User: A tryptophan stands out at this site, flanked by lysine and arginine in a tail crowded with more tryptophans. It belongs to the target, a UBC core domain-containing protein from Tachysurus.

The target sequence is MADMQVLINLEAFTDDTELVDFVRGIRLQNEWLCLQKDPPPGMTLKERRDQNTITEWVIELKGPPRTWYEGQKFQLLFTFGSRYPYEPPQVMFTGENIPANPLVYNNGHIRLSSLTEHWTPGLTVRCWCFSIIGILYTGNLKKRKWRWWWWKHGSE

The starting design, an 88-residue minibinder, is MPDPTAGPDESPERARQKRLQYRAEKAELLRQVADYLREQGESDEAVAAGVAEYRRELRADLLEVYRDQADDPDSPLAIYFAIMLGLR

Structure prediction before any mutation:
Amino acid sequence: MADMQVLINLEAFTDDTELVDFVRGIRLQNEWLCLQKDPPPGMTLKERRDQNTITEWVIELKGPPRTWYEGQKFQLLFTFGSRYPYEPPQVMFTGENIPANPLVYNNGHIRLSSLTEHWTPGLTVRCWCFSIIGILYTGNLKKRKWRWWWWKHGSE
Amino acid sequence: MPDPTAGPDESPERARQKRLQYRAEKAELLRQVADYLREQGESDEAVAAGVAEYRRELRADLLEVYRDQADDPDSPLAIYFAIMLGLR
Repeated sequence: MADMQVLINLEAFTDDTELVDFVRGIRLQNEWLCLQKDPPPGMTLKERRDQNTITEWVIELKGPPRTWYEGQKFQLLFTFGSRYPYEPPQVMFTGENIPANPLVYNNGHIRLSSLTEHWTPGLTVRCWCFSIIGILYTGNLKKRKWRWWWWKHGSE
Repeated sequence: MPDPTAGPDESPERARQKRLQYRAEKAELLRQVADYLREQGESDEAVAAGVAEYRRELRADLLEVYRDQADDPDSPLAIYFAIMLGLR
């Protein structure tokens, strides 16, 4: 019964684009609900925008404790194209406060290109959120020598 | 077989992909340090020494925050730090 109904529903799609869009919508809704229920440390869901085949999420991230980012707030913009989750989302820091970090460009884009080459649909926004928190910890060098060095490098 | 880097609710495949991703992040970070030192005109020996110093400082910082996760070693952050440290 349920298997026949599922097969009938899948046959209602007229091409691969409609099927991908349907899967994308279900996946995005499930991920949003999971993030609301159990957000990563220091993160707050702020906004969701849906416009045709483009979805955007704005997530606020507090600078992690015991880092030089402590007391700062950053904004992350996730952008989901029409082929999510088969293609990765775009993620960047946005707004007025871009963290100075060796893996963050001064325009807010994050140096994850070599990592996104191994994207699979099994990876999630939640996984990326923890990677981004980790990037702020890994770029937090306590010694002034390295901090001065990355301030100079990362602001370019 | 269970993946030792998997969280309690993760499939082995997701755990493996996270491990590959996090290790690649570390490699990329170290490559950026080396490239920066080369751009400053440092000799090959100075680049190697600088990367080694950065790696030691990174490890010390990551160990500190990893120890802060002692009460929940299977949390997503604890797993991230363990992979970055080569412990999992």

How do they fit together?

Model: That tryptophan is W146, and in the predicted complex it meets Y54 and E57 on the binder's second helix. The first helix runs past target L112, L123 and S131, while the third rests on target F130, G134 and Y137. All structures and outcomes here are computed rather than measured, and only experiments could confirm them.

User: What does E28Y+L37A do in the first round?

Model: It is expected to reduce affinity greatly. Binder E28 only grazes target L103 and R111, and binder L37 has no stable target contact. The variant yields no reliable pose, leaving the cause unclear. Losing the leucine might weaken the binder's own fold.

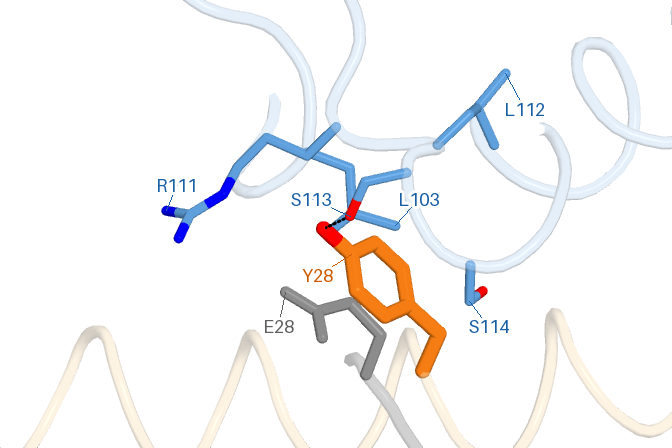
E28Y is shown near target L103, R111 and L112, with the old side chain gray, the new one orange and target residues blue. In every panel, a dashed line is a polar contact in that particular model; some don't hold up in repeat predictions, and the text doesn't count them.

User: And E57D, on the second helix?

Model: Predicted affinity is higher, making this the best design so far. Like glutamate, the aspartate lies against target K143 and W146 and hydrogen bonds to W146, but it adds a salt bridge with K143. The shorter side chain probably places its charge better beside this basic loop.

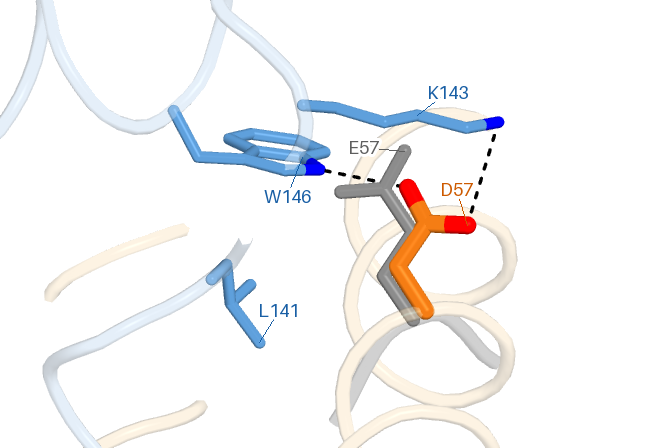
E57D is shown with target L141, K143 and W146.

User: With D57 in place, how does L58N+Y80F fare?

Model: It is far inferior by the score. Binder L58 covers target T138 and L141, while binder Y80 touches T138 and hydrogen bonds to the G134 backbone. Asparagine makes a greasy contact polar, and phenylalanine lacks the hydroxyl. Either could matter, and there is no dependable pose to separate them.

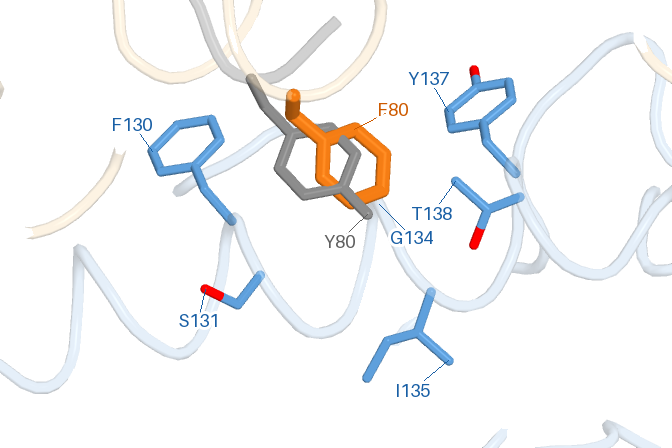
Y80F is overlaid on the earlier design's pose near target F130, G134 and T138.

User: What about R14A+I83L?

Model: The pair is predicted to be very harmful. Binder R14 hydrogen bonds to the target's G122 backbone and leans on C127, whereas alanine merely brushes G122 and L123. Binder position 83 makes no lasting target contact with either side chain. Losing arginine's reach is a plausible cause, though altered packing within the binder could contribute.

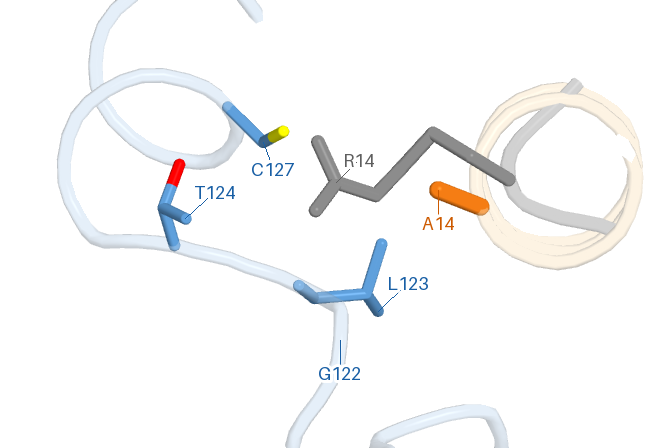
R14A is shown with target G122, L123 and C127.

User: How does the round with R14K+E28Y+L58W compare?

Model: Predicted affinity is lower, so the E57D design stays. Binder K14 touches target L123 but gives up arginine's G122 and C127 contacts. Y28 trades a salt bridge with target R111 for packing against L103 and R111. W58 keeps target T138 and L141 and adds a hydrogen bond to the T138 backbone. The new contacts apparently fail to repay the lost ones.

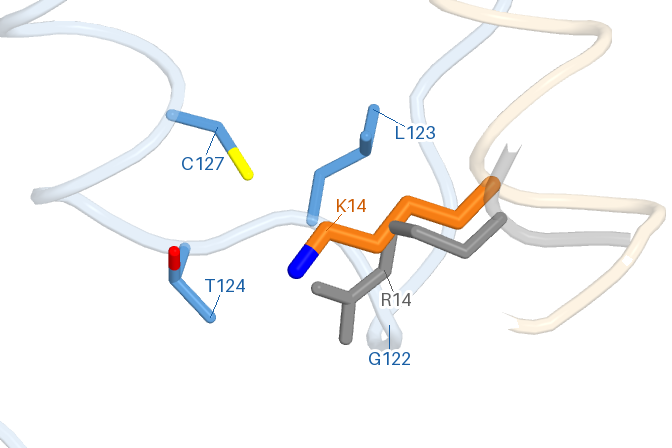
R14K is shown beside target G122, L123 and C127.

User: What happens with L58F+F81L?

Model: This is expected to reduce affinity sharply. Binder L58 sits on target T138 and L141, and binder F81 on target Y137. Both replacements are hydrophobic, yet no trustworthy pose emerges. Shape may count for more than greasiness here, although neither mutation can be blamed alone.

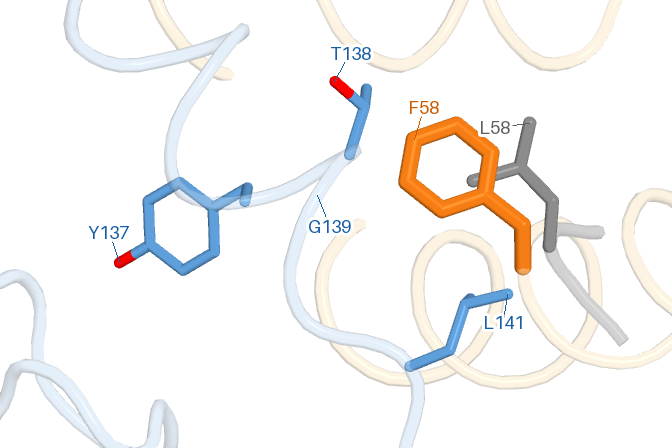
L58F is overlaid on the earlier design's pose near target Y137, T138 and L141.

User: And Q40W+D57F+L58A?

Model: By the score, it is much inferior. Binder Q40 has no consistent target contact, but phenylalanine at 57 removes the charge that pairs with target K143, and alanine at 58 offers little to T138 and L141. Those costs are inferred, since the variant cannot be placed with confidence.

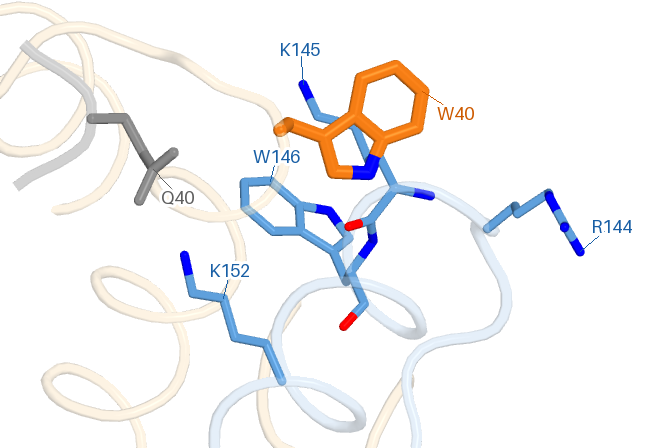
Q40W is overlaid on the earlier design's pose near target R144, K145 and W146.

User: What does Q17F+Q21F do on the first helix?

Model: It is expected to enhance affinity and becomes the best design so far. Binder position 17 moves from target T120 to G122 and L123. Position 21 loses its hydrogen bond to the target's L115 backbone but now packs against L115, H118, L123 and W128. This largely hydrophobic patch seems to suit rings better than amides, with the credit belonging to the pair.

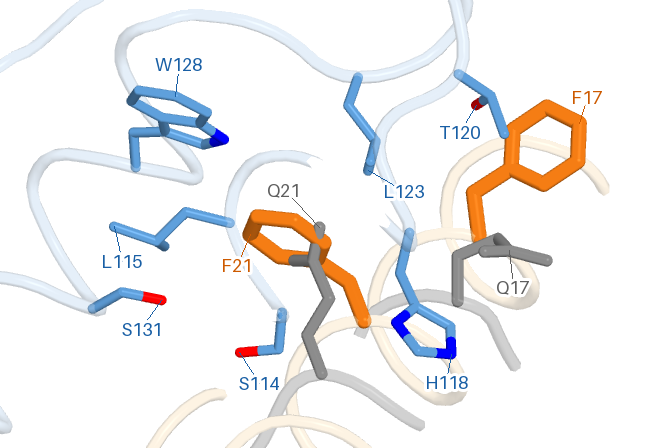
Q17F and Q21F are shown with target L115, H118, L123 and W128.

User: Building on that, what about K18H+Y80F?

Model: It is predicted to be helpful, and both mutations carry forward. Binder H18 retains lysine's contact with target C127 and adds a hydrogen bond to S131. F80 covers target F130, S131 and G134, just as tyrosine does. The pose also shifts, so the gain may not be purely local. The hydroxyl at 80 looks dispensable here, which casts more suspicion on L58N in the earlier round.

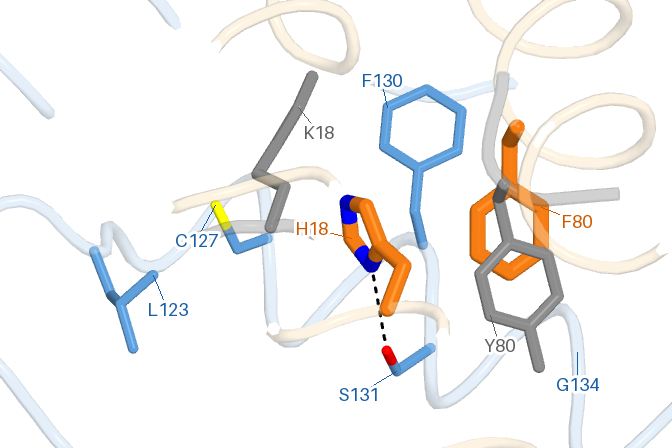
K18H and Y80F are shown with target C127, F130, S131 and G134.

User: How does V65M+D68Y turn out?

Model: Predicted affinity is much lower. Binder M65 keeps target Y137 but exchanges L141 for R66. Y68 still touches target R66 and hydrogen bonds to it, but the aspartate's salt bridge is gone, as is the one from binder E64. That arginine probably prefers acidic partners.

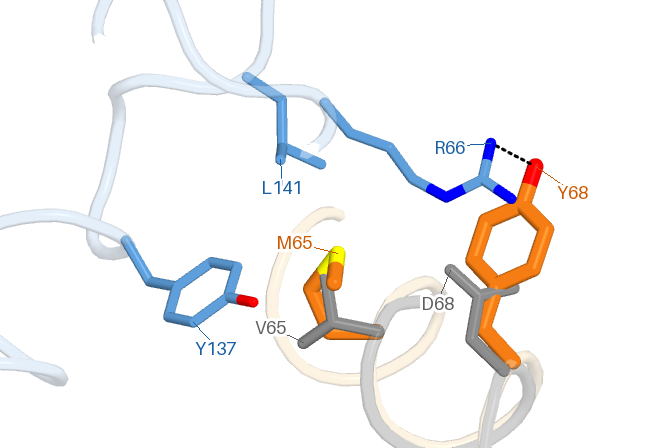
V65M and D68Y are shown with target R66, Y137 and L141.

User: What about the round with E13D+Y36F+L77R?

Model: The combination is predicted to be severely harmful. Binder E13 hydrogen bonds to target T120, Y36 rests on W150, and L77 lies against P41 and F130. The variant has no credible pose. Putting a charge on that last hydrophobic patch is a reasonable suspect, but the shorter acid at 13 may also fall short of its partner.

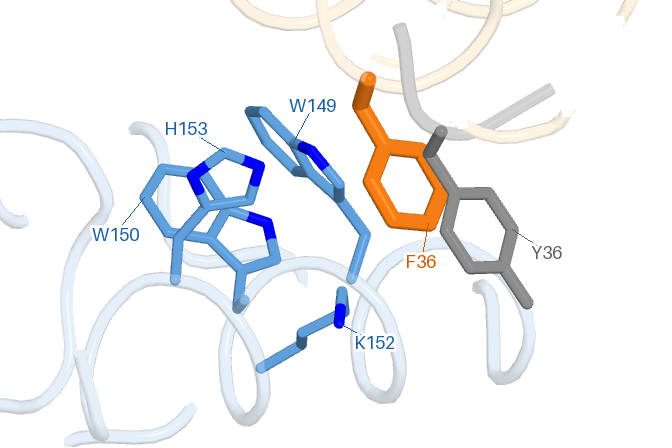
Y36F is shown near target W149, W150 and H153.

User: And E25Y+F80S?

Model: It is expected to reduce affinity substantially. Binder Y25 keeps glutamate's contacts with target L103, I135 and T138, loses L112, and adds a hydrogen bond to the I135 backbone. S80 scarcely reaches target F130, where phenylalanine covers F130, S131 and G134. Uncovering that helix face may be costly, though the pose shifts too and the effects are entangled.

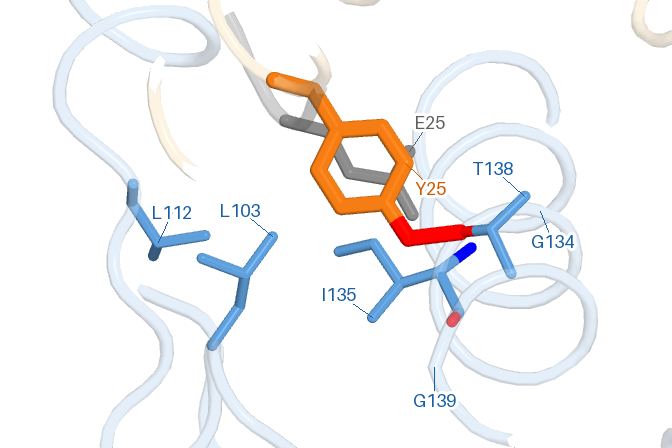
E25Y is shown with target L103, L112, I135 and T138.

User: What comes of E10D+A24D+V65I?

Model: It is superior by the score and becomes the best design so far. Binder A24 hardly reaches target L112, whereas D24 hydrogen bonds to S114 and H118, despite the like charge of E117 nearby. I65 keeps target Y137 but loses L141, and position 10, in a binder loop, makes no persistent contact either way. The new hydrogen bonds are the likeliest explanation, though D24 is not tested alone.

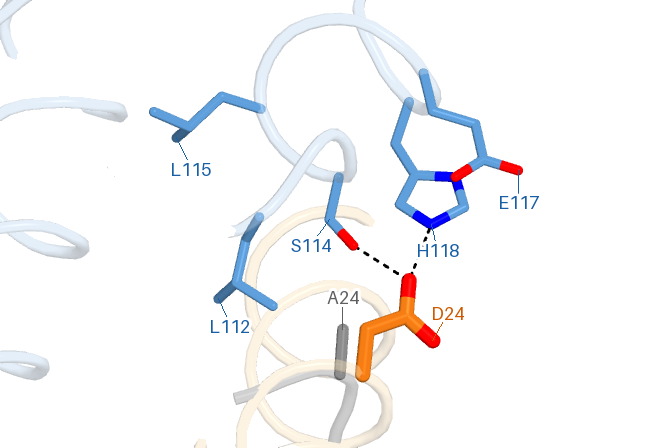
A24D is shown with target S114, E117 and H118.

User: From there, how does Y54F+D68Y do?

Model: Predicted affinity falls a long way. Binder F54 preserves the contacts with target L141 and W146 and adds W149. Y68 touches target R66 without forming the salt bridge. The earlier round containing D68Y also fares badly, which points toward that lost charge pair without proving it.

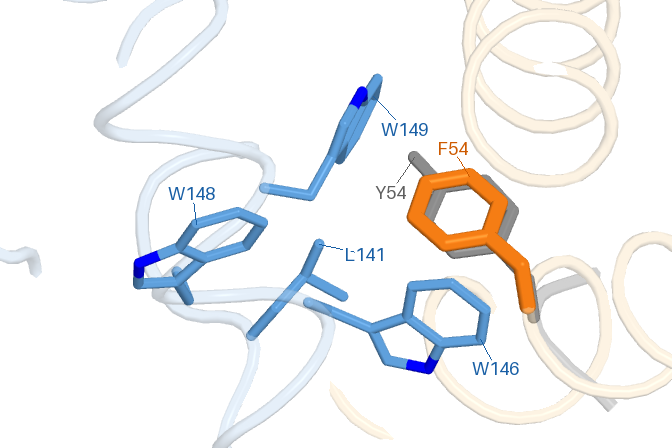
Y54F is shown with target L141, W146 and W149.

User: What about E13Q+Y54H?

Model: It is predicted to be harmless but no real gain, so it is not adopted. Binder Q13 loses the hydrogen bonds to target T120 and the G122 backbone while touching G122 and L123. H54 keeps target W146 and releases L141. Those contacts may be dispensable, or offset by a new salt bridge from binder D57 to target R144.

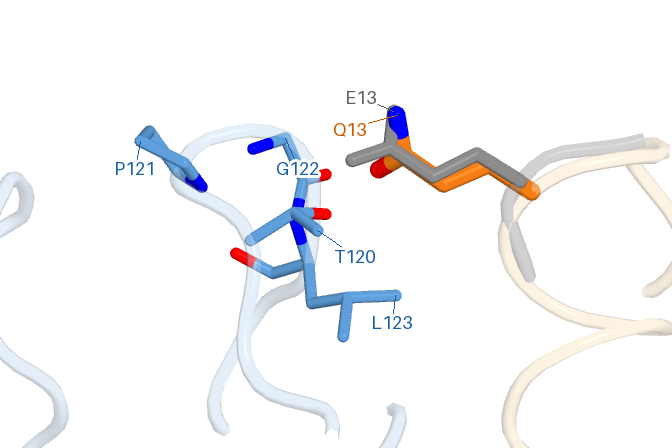
E13Q is shown with target T120, G122 and L123.

User: And Y36F by itself?

Model: Predicted affinity is essentially unchanged, and the tyrosine stays. The binder's ring simply switches from target W148 to W150, suggesting that the hydroxyl matters little against this tail. The earlier loss with E13D+Y36F+L77R therefore more likely comes from the other mutations.

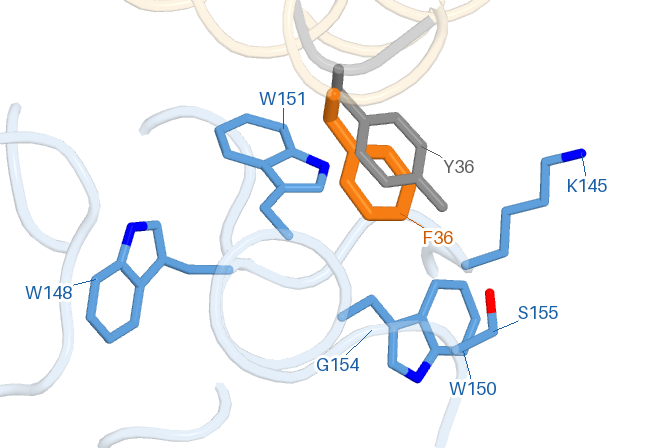
Y36F is shown with target W148, W150 and W151.

User: What does D24T+Q32R do?

Model: It is predicted to be strongly harmful. Binder T24 still touches target S114 but loses the hydrogen bonds to S114 and H118. R32 keeps the bond to the target's P102 backbone and gains H153 and W149, yet brings positive charge close to R111. Lost hydrogen bonds and repulsion could both contribute.

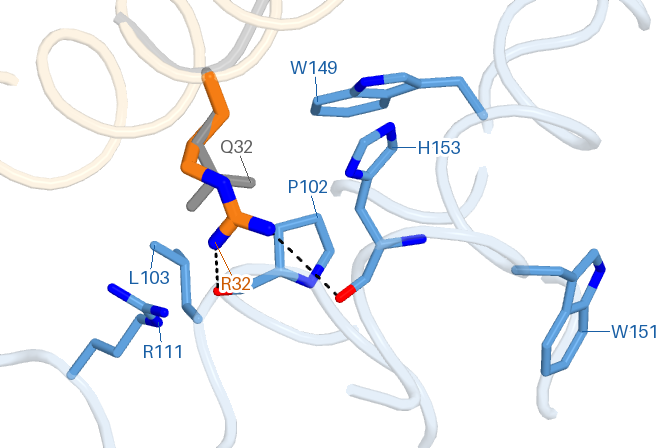
Q32R is shown with target P102, R111, W149 and H153.

User: Which design is best overall?

Model: The one carrying E10D+Q17F+K18H+Q21F+A24D+E57D+V65I+Y80F. It is far superior to the start by the score, and its interface is predicted with confidence.

Its sequence is MPDPTAGPDDSPERARFHRLFYRDEKAELLRQVADYLREQGESDEAVAAGVAEYRRDLRADLLEIYRDQADDPDSPLAIFFAIMLGLR

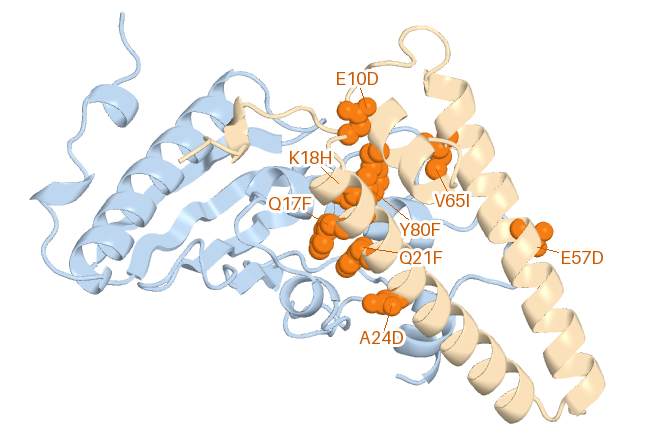
The whole final complex is shown with the target pale blue, the binder pale orange and side chains that differ from the start as orange spheres.

User: So what does this target want from a binder?

Model: The predictions favor a hydrophobic center with well-placed polar partners around it. On the first helix, that means aromatic rings at binder 17 and 21 over the target's L115 region, histidine at 18 for S131, and aspartate at 24 for S114 and H118. They also favor keeping R14 against target C127 and E25 against T138.

The second helix does best with acids facing the target's basic residues, especially D57 for K143 and probably D68 for R66, along with leucine at 58 on T138 and L141. On the third, hydrophobic L77, F80 and F81 cover target F130, G134 and Y137. Binder 36 accepts either phenylalanine or tyrosine.

The predictions argue against replacing L58 or R14, putting tyrosine at 28 or 68, shrinking F80, and placing arginine at 32 or 77. Those warnings all come from combined mutations, so each is less certain than the predicted benefit of E57D, which is seen on its own.